The target is a response regulator transcription factor from Mycobacterium sp.

Target sequence: LYAAAAEDAGAELARTDHPGEAIRHLNSAFDTYLQHEAITDARRVGRELRLLGVQRRIVRRPRPKTGWDSLTNSELKVVSLIAQGDSNRSVATQLHLSLYTVKNHVHNVFSKLGINSRAQLAQLMRGPG

Starting binder sequence: SDDDDDDDLEDLFHMARPFIPMIKRGSGARVGSGAAEFIIQIIRRAIKNNNTEILREILELLQ

A model of the two together, with the target as the first chain:
Amino acid sequence: LYAAAAEDAGAELARTDHPGEAIRHLNSAFDTYLQHEAITDARRVGRELRLLGVQRRIVRRPRPKTGWDSLTNSELKVVSLIAQGDSNRSVATQLHLSLYTVKNHVHNVFSKLGINSRAQLAQLMRGPG
Amino acid sequence: SDDDDDDDLEDLFHMARPFIPMIKRGSGARVGSGAAEFIIQIIRRAIKNNNTEILREILELLQ
């Protein structure tokens, strides 16, 4: 609600040749949309800011703490290899990581997906078959 | 960042390719739930990064 009001005020100020105040309100809307994970809205405001000469980068945060959406790209790579039967050593070799780092990724994957073993992960990834 | 690098997503997609036929071959009821979730994550990240090449390849593999 407040972000939409700030966005509307900023757009009107830009149309009436008040770019400094427009930028201030649009930046506030942008920050608020990002804080609430309204990425589509943040992107829309970001485009308006670019028209006024301001470049804002979307910081892609926050991520959920658990579940499939919480996995990083590195953790998803580990999922794919473990699901195919690779050992931690094989994963480490293929991803160019230390064995210690791979073990940490495996622990994080298990915690984030709510499972306790490689067998459970393999069951999740394989269909009946 | 960990999950928004286009190069990292390309590597992830390449690793994900063996799982895509798994969700195609089952009717909706026969897909392992983790494989479907995994591919959904690739799609979402490709959309976030506006990587239409990966999205197009996924669609081709599902046909």

All structures here are computed rather than measured, so every effect on binding is a prediction.

## Variant 1

According to the structural model, the binder substitutions D3F, G34F and Q41F greatly decrease binding relative to the starting design, which serves as the reference. Originally, loop residue D3 forms a salt bridge with target R63. In helix 2, G34 makes a backbone hydrogen bond with target L124, while Q41 rests against target W68 and hydrogen-bonds to D69. The variant cannot be placed reliably, perhaps because bulky rings crowd these close contacts.

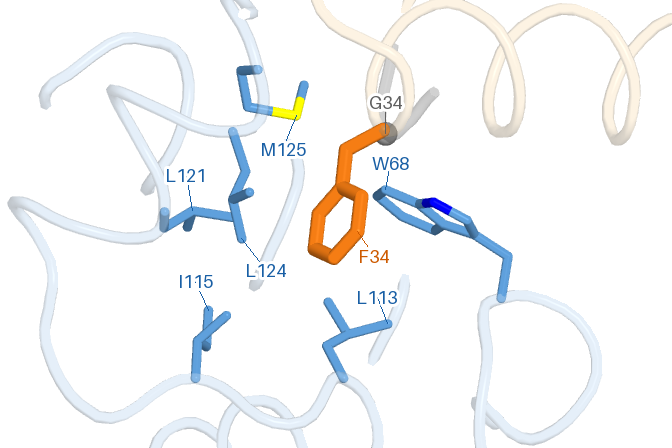
G34F near target W68, L124 and M125, with the old side chain gray, the new one orange and target residues blue. The close-ups each come from a single predicted structure, whose polar contacts are dashed; the text counts only contacts that most of the models share.

## Variant 2

P18E, Q41S and R45S likely disfavor complex formation strongly. P18, in helix 1, only grazes target Q84, but R45, in helix 2, hydrogen-bonds to target N73 and the L71 backbone and lies against L76. No dependable binding mode emerges. Serine is probably too short to replace either Q41 or R45.

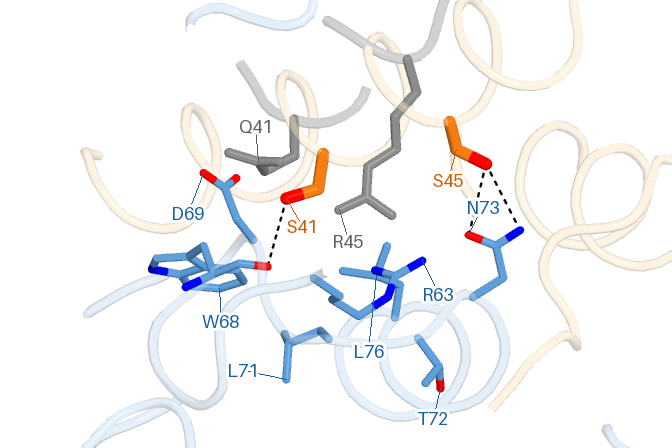
R45S and Q41S near target D69, L71, N73 and L76.

## Variant 3

With L12I and R44Q, predicted affinity falls. Isoleucine keeps the contacts of L12, in helix 1, with target N73, L76 and K77. In helix 2, neutral glutamine loses the salt bridge from R44 to target D69, the likelier cause.

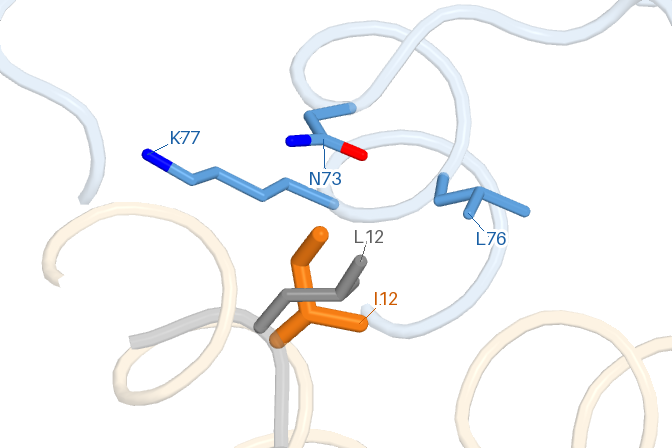
L12I beside target N73, L76 and K77.

## Variant 4

In the model, R30K, G34S and R44F decrease binding. The loop residue at 30 loses a faint contact with target G127 and P128. S34 touches target W68 and L124 but gives up the backbone hydrogen bond, and the binder shifts. The bridge to target D69 again disappears, since phenylalanine carries no charge.

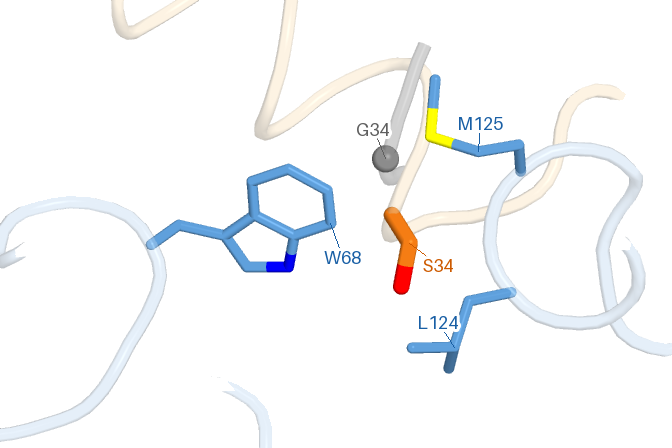
G34S beside target W68, L124 and M125.

## Variant 5

D3E, F19H and E37N likely disfavor complex formation. F19, in helix 1, covers target S80, A83, Q84 and M125, whereas the more polar histidine makes no lasting contact, suggesting that this patch prefers a larger, more hydrophobic ring. E3 loses the bridge to target R63. Binder N37, in helix 2, still touches target W68.

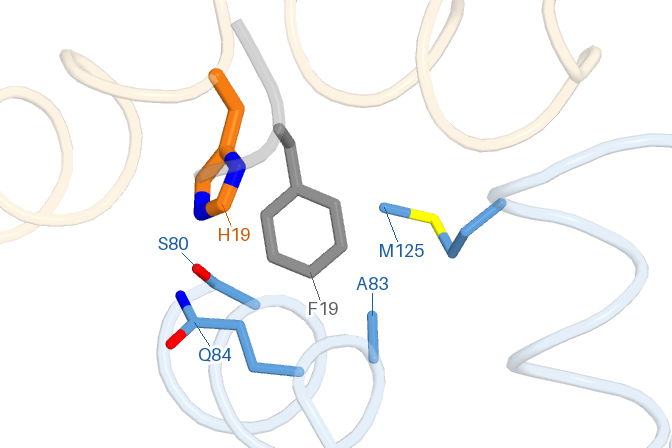
F19H near target S80, A83, Q84 and M125.

## Variant 6

Computed affinity drops sharply with G34M, A35P and Q41F. No reliable complex is obtained. A35 only brushes target L124 and M125, but proline may distort helix 2 there. Methionine adds bulk where the backbones meet, and F41 cannot hydrogen-bond to target D69.

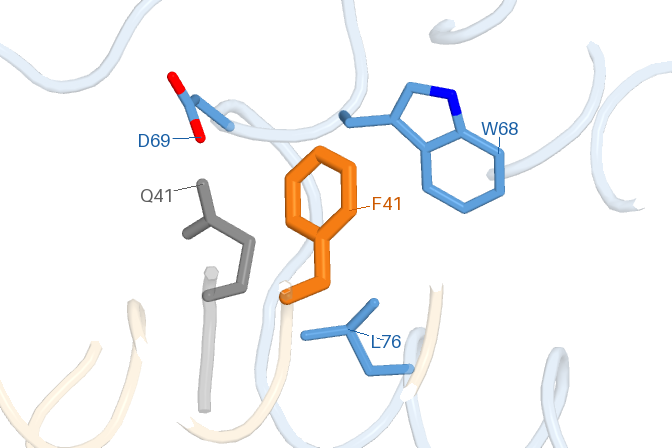
Q41F near target W68, D69 and L76.

## Variant 7

According to the model, D4L, A35N and R45L greatly decrease binding. The variant has no trustworthy placement. Loop residue D4 and A35 contribute little contact in the reference, so suspicion falls on position 45, where leucine cannot supply the hydrogen bonds to target L71 and N73.

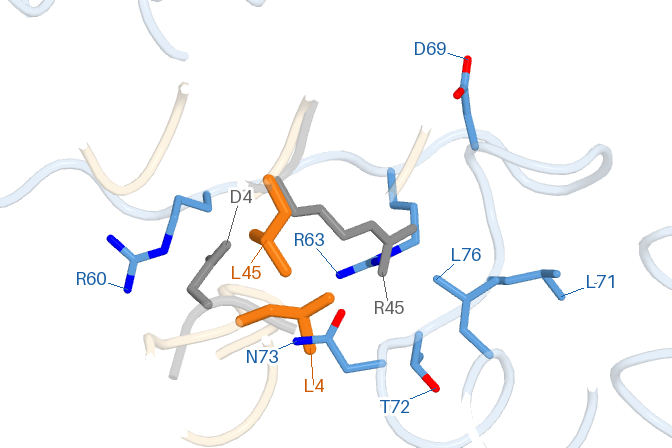
R45L and D4L laid onto the earlier design's pose, with target R60, R63, L71 and N73.

## Variant 8

F19Y, A36V and E37Q likely leave complex formation about unchanged. Y19 retains only target M125 among its former partners, position 36 stays clear of the target, and Q37 still meets target W68. Binder D8 and D11 gain contacts with target N73 and K77, respectively, which may offset losses elsewhere. The reference stays.

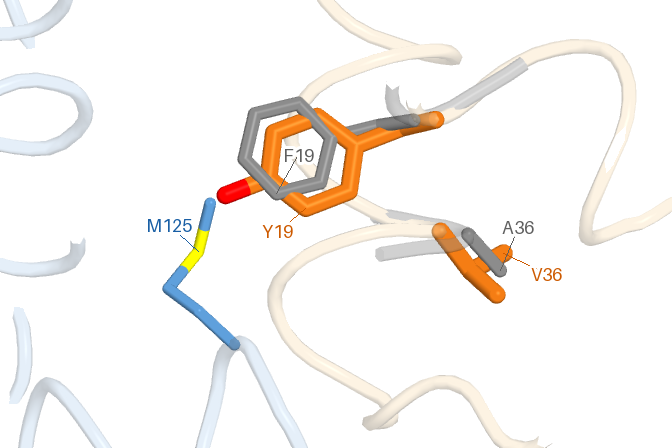
F19Y and A36V with target M125, the old binder laid onto the new pose.

## Variant 9

For L12M and R45A, predicted affinity is far lower. The model finds no convincing arrangement. Methionine preserves the hydrophobic character of position 12, but alanine removes the group that hydrogen-bonds to target L71 and N73. Both original residues touch target L76, so the effects may compound.

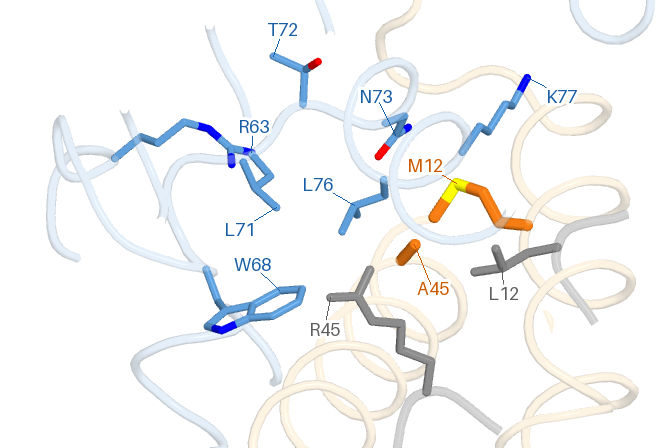
L12M and R45A near target L71, N73, L76 and K77.

## Variant 10

The model indicates that F38A and R44H decrease binding. F38, in helix 2, fills the space among target W68, L76, S80 and M125, a largely hydrophobic site that alanine scarcely reaches. H44 does not keep the bridge to target D69. The binder shifts, and Q41 also loses its hydrogen bond to that aspartate.

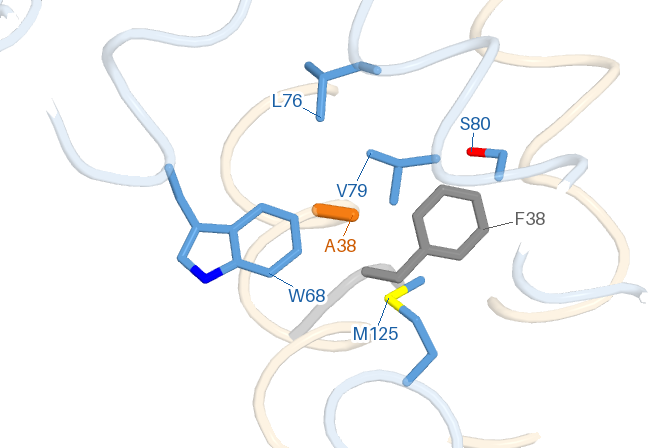
F38A among target W68, L76, V79, S80 and M125.

## Variant 11

D8L and R45Q likely disfavor complex formation strongly. Leucine removes the charge through which D8, in helix 1, pairs with target K77. Glutamine can hydrogen-bond but is shorter than arginine and may not reach target L71 and N73. Without a reliable complex, neither explanation can be confirmed.

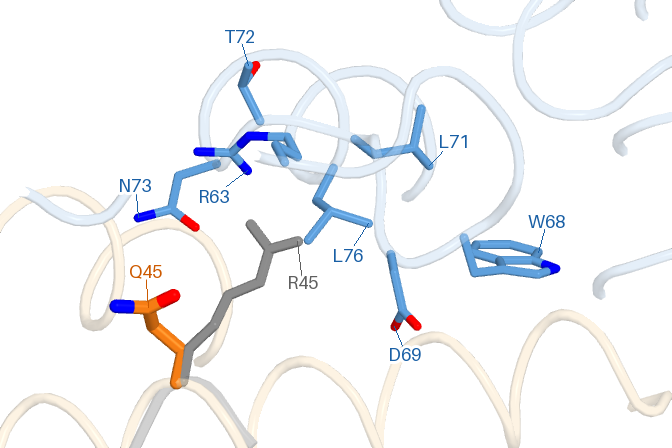
R45Q laid onto the earlier design's pose, near target L71, N73 and L76.

## Variant 12

With D8E and F19Y, computed affinity declines. E8 keeps the bridge to target K77 and adds contact with N73. Y19 hydrogen-bonds to the target S80 backbone but no longer touches A83. The binder shifts, and its M22 leaves target R126. These contacts do not clearly explain the decline, especially as variant 8 tolerates tyrosine.

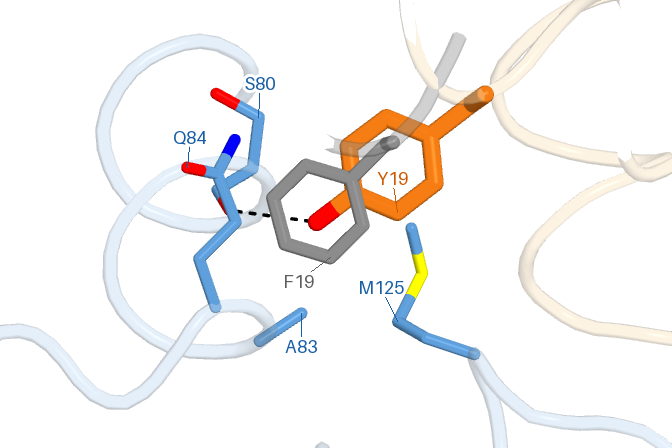
F19Y beside target S80, A83, Q84 and M125.

## Variant 13

According to the model, D3F and R30K leave binding essentially unaffected, and the reference stands. Neither new residue holds onto the target, so the bridge from D3 to target R63 appears dispensable. This points to G34F, Q41F or both as the problem in variant 1.

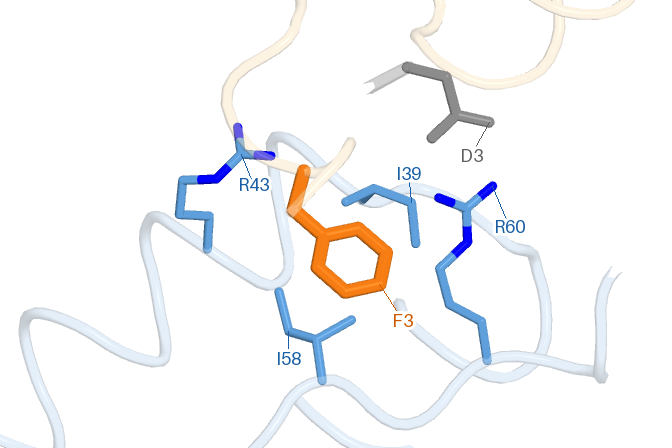
D3F with target I39, R43, I58 and R60, the old binder laid onto the new pose.

## Variant 14

L9N, G34A and Q41D likely disfavor complex formation strongly. The binder cannot be positioned with confidence. L9, in helix 1, makes only glancing contact with target N73, and alanine adds a methyl group close to target L124. Aspartate at 41 would face target D69, plausibly replacing a hydrogen bond with repulsion.

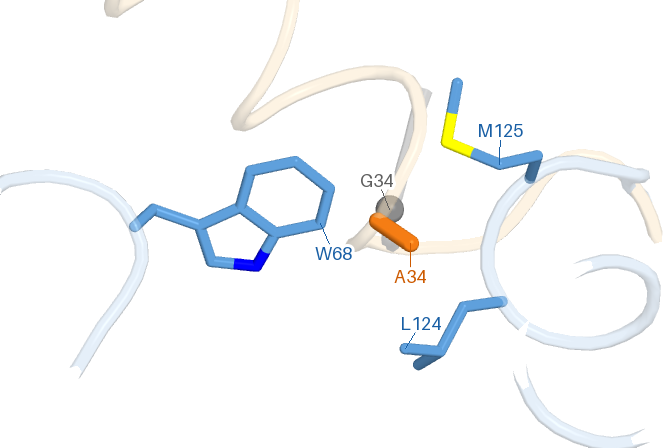
G34A laid onto the earlier design's pose, near target W68, L124 and M125.

## Variant 15

With F38L and K48R, predicted affinity rises, and this variant becomes the reference. L38 keeps target L76 and M125 while releasing W68 and S80. R48, in helix 2, makes a backbone hydrogen bond with target T40, where lysine had no stable partner. The binder shifts, adding backbone hydrogen bonds from M15 to target Q84 and from G32 to target M125 and R126.

Leucine may allow this repositioning while filling the hydrophobic site better than alanine does, although its contribution cannot be separated from that of K48R.

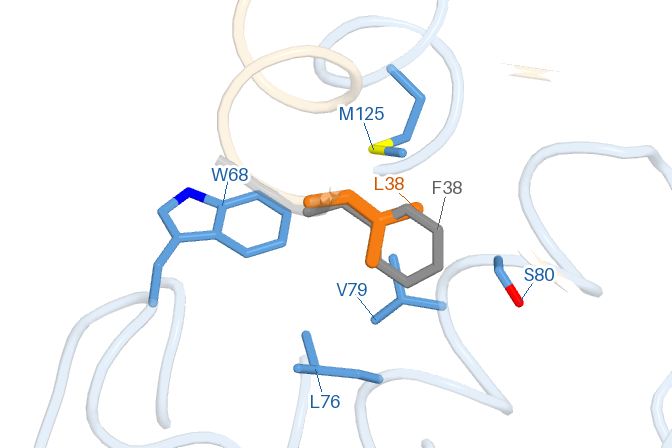
F38L among target W68, L76, V79, S80 and M125.

## Variant 16

In the model, D11E, M15H and I42V leave binding about the same as in the new reference, and they are not retained. In helix 1, E11 preserves the salt bridge to target K77. H15 keeps the contacts of methionine with target K77, L81 and Q84 but loses L95. Position 42, in helix 2, has no steady target partner as either residue.

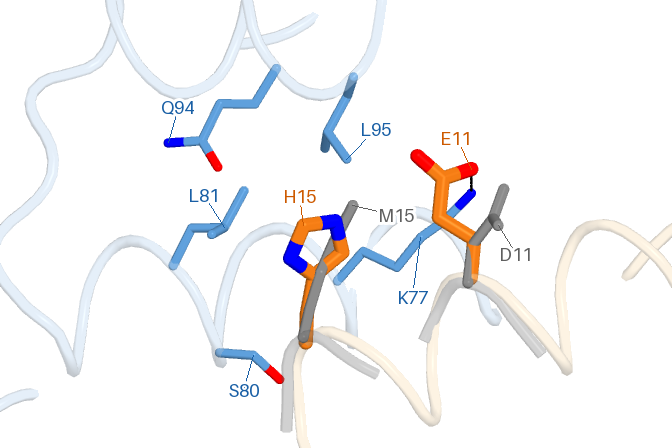
M15H and D11E near target K77, L81 and L95, the old binder laid onto the new pose.

## Variant 17

D3E, L12N and R30Y likely disfavor complex formation strongly. In the reference, D3 pairs with target R43 and R30 hydrogen-bonds to the target P128 backbone. The variant yields no credible complex. Since both loop positions tolerated change earlier, the likelier cause is polar asparagine replacing leucine against target L76 and K77.

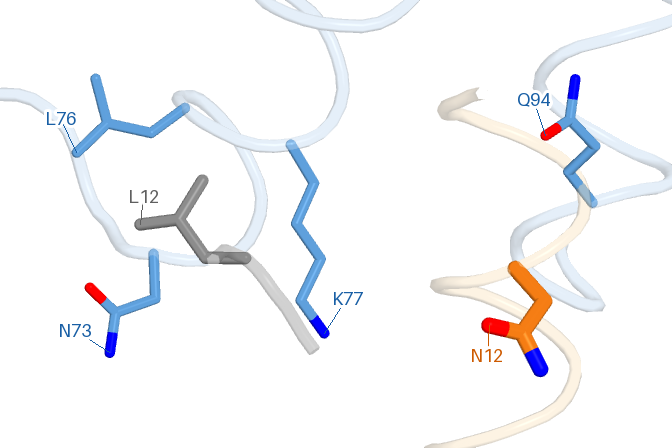
L12N laid onto the earlier design's pose, near target N73, L76 and K77.

## Variant 18

Predicted affinity is much lower with D11W, L12F and R48S. W11 lies against target K77, L81 and L95 but forfeits the salt bridge, while binder M15 loses two of those same partners, K77 and L95. F12 retains only target L76, and S48 loses the hydrogen bond to target T40. The large rings seem to disrupt existing contacts more than they add new ones.

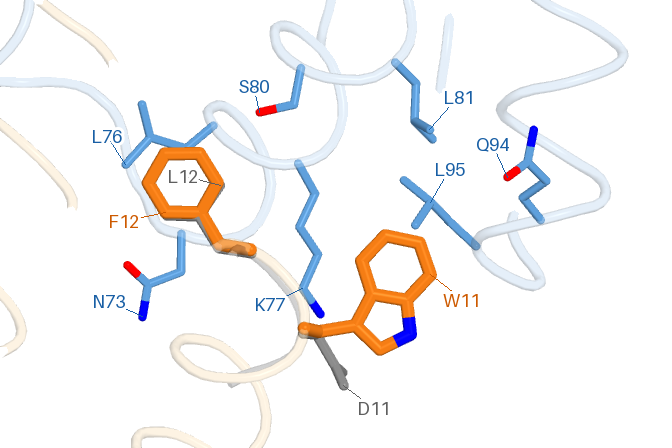
L12F and D11W near target L76, K77, L81 and L95.

## Variant 19

According to the model, D8E, D11E and M15H increase binding, and all are carried forward. Both glutamates form salt bridges with target K77. H15 preserves the contacts of methionine, this time including target L95, and binder D2 gains hydrogen bonds with target N73 and S74.

The longer side chain at 8 may help the acidic N-terminal loop settle against the target. However, variant 16 differs at both 8 and 42, and D8E brings no predicted gain alongside F19Y, so the credit belongs to the combination.

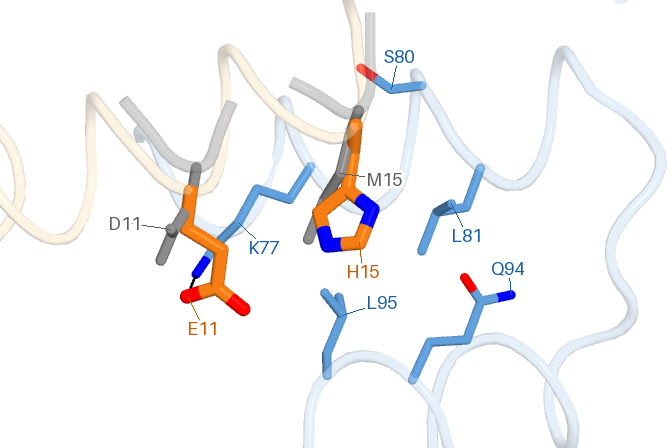
M15H and D11E beside target K77, L81 and L95.

## What the target asks of a binder

Variant 19 is the best design overall. It carries D8E, D11E, M15H, F38L and K48R, has a confidently modeled interface and is predicted to bind better than the starting design.

Final binder sequence: SDDDDDDELEELFHHARPFIPMIKRGSGARVGSGAAELIIQIIRRAIRNNNTEILREILELLQ

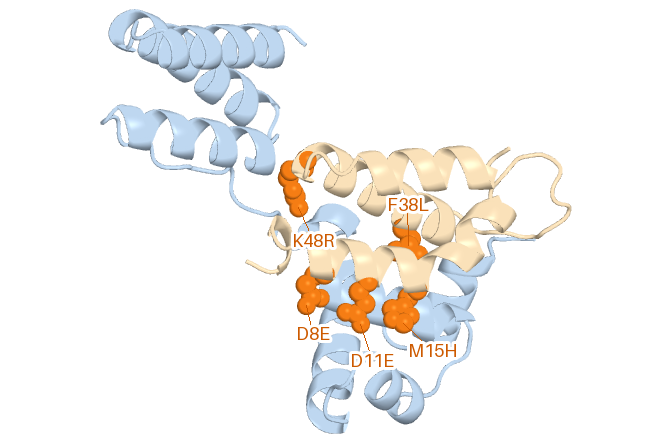
The final complex, with the target pale blue, the binder pale orange and side chains that differ from the start as orange spheres.

Because substitutions were made in groups, preferences at single positions are inferences. On binder helix 1, the predictions favor acidic residues at 8 and 11 around target K77, leucine at 12 against target L76, histidine or methionine at 15 beside target L81 and L95, and phenylalanine at 19 over target A83 and M125.

On helix 2, they favor glycine at 34 next to target L124, a medium-sized hydrophobic residue at 38, and Q41 and R44 facing target D69, with arginine at 48 accompanying L38. R45 appears especially important despite lying near the like-charged target R63: every variant that replaces it loses a reliable binding mode, as does every variant that replaces Q41.

Binder positions 3 and 30 look more permissive. The predictions weigh against adding bulk at 34, putting polar or aromatic residues at 12, shrinking 38 to alanine, or removing the charges and hydrogen bonds that engage target D69, L71, N73 and K77.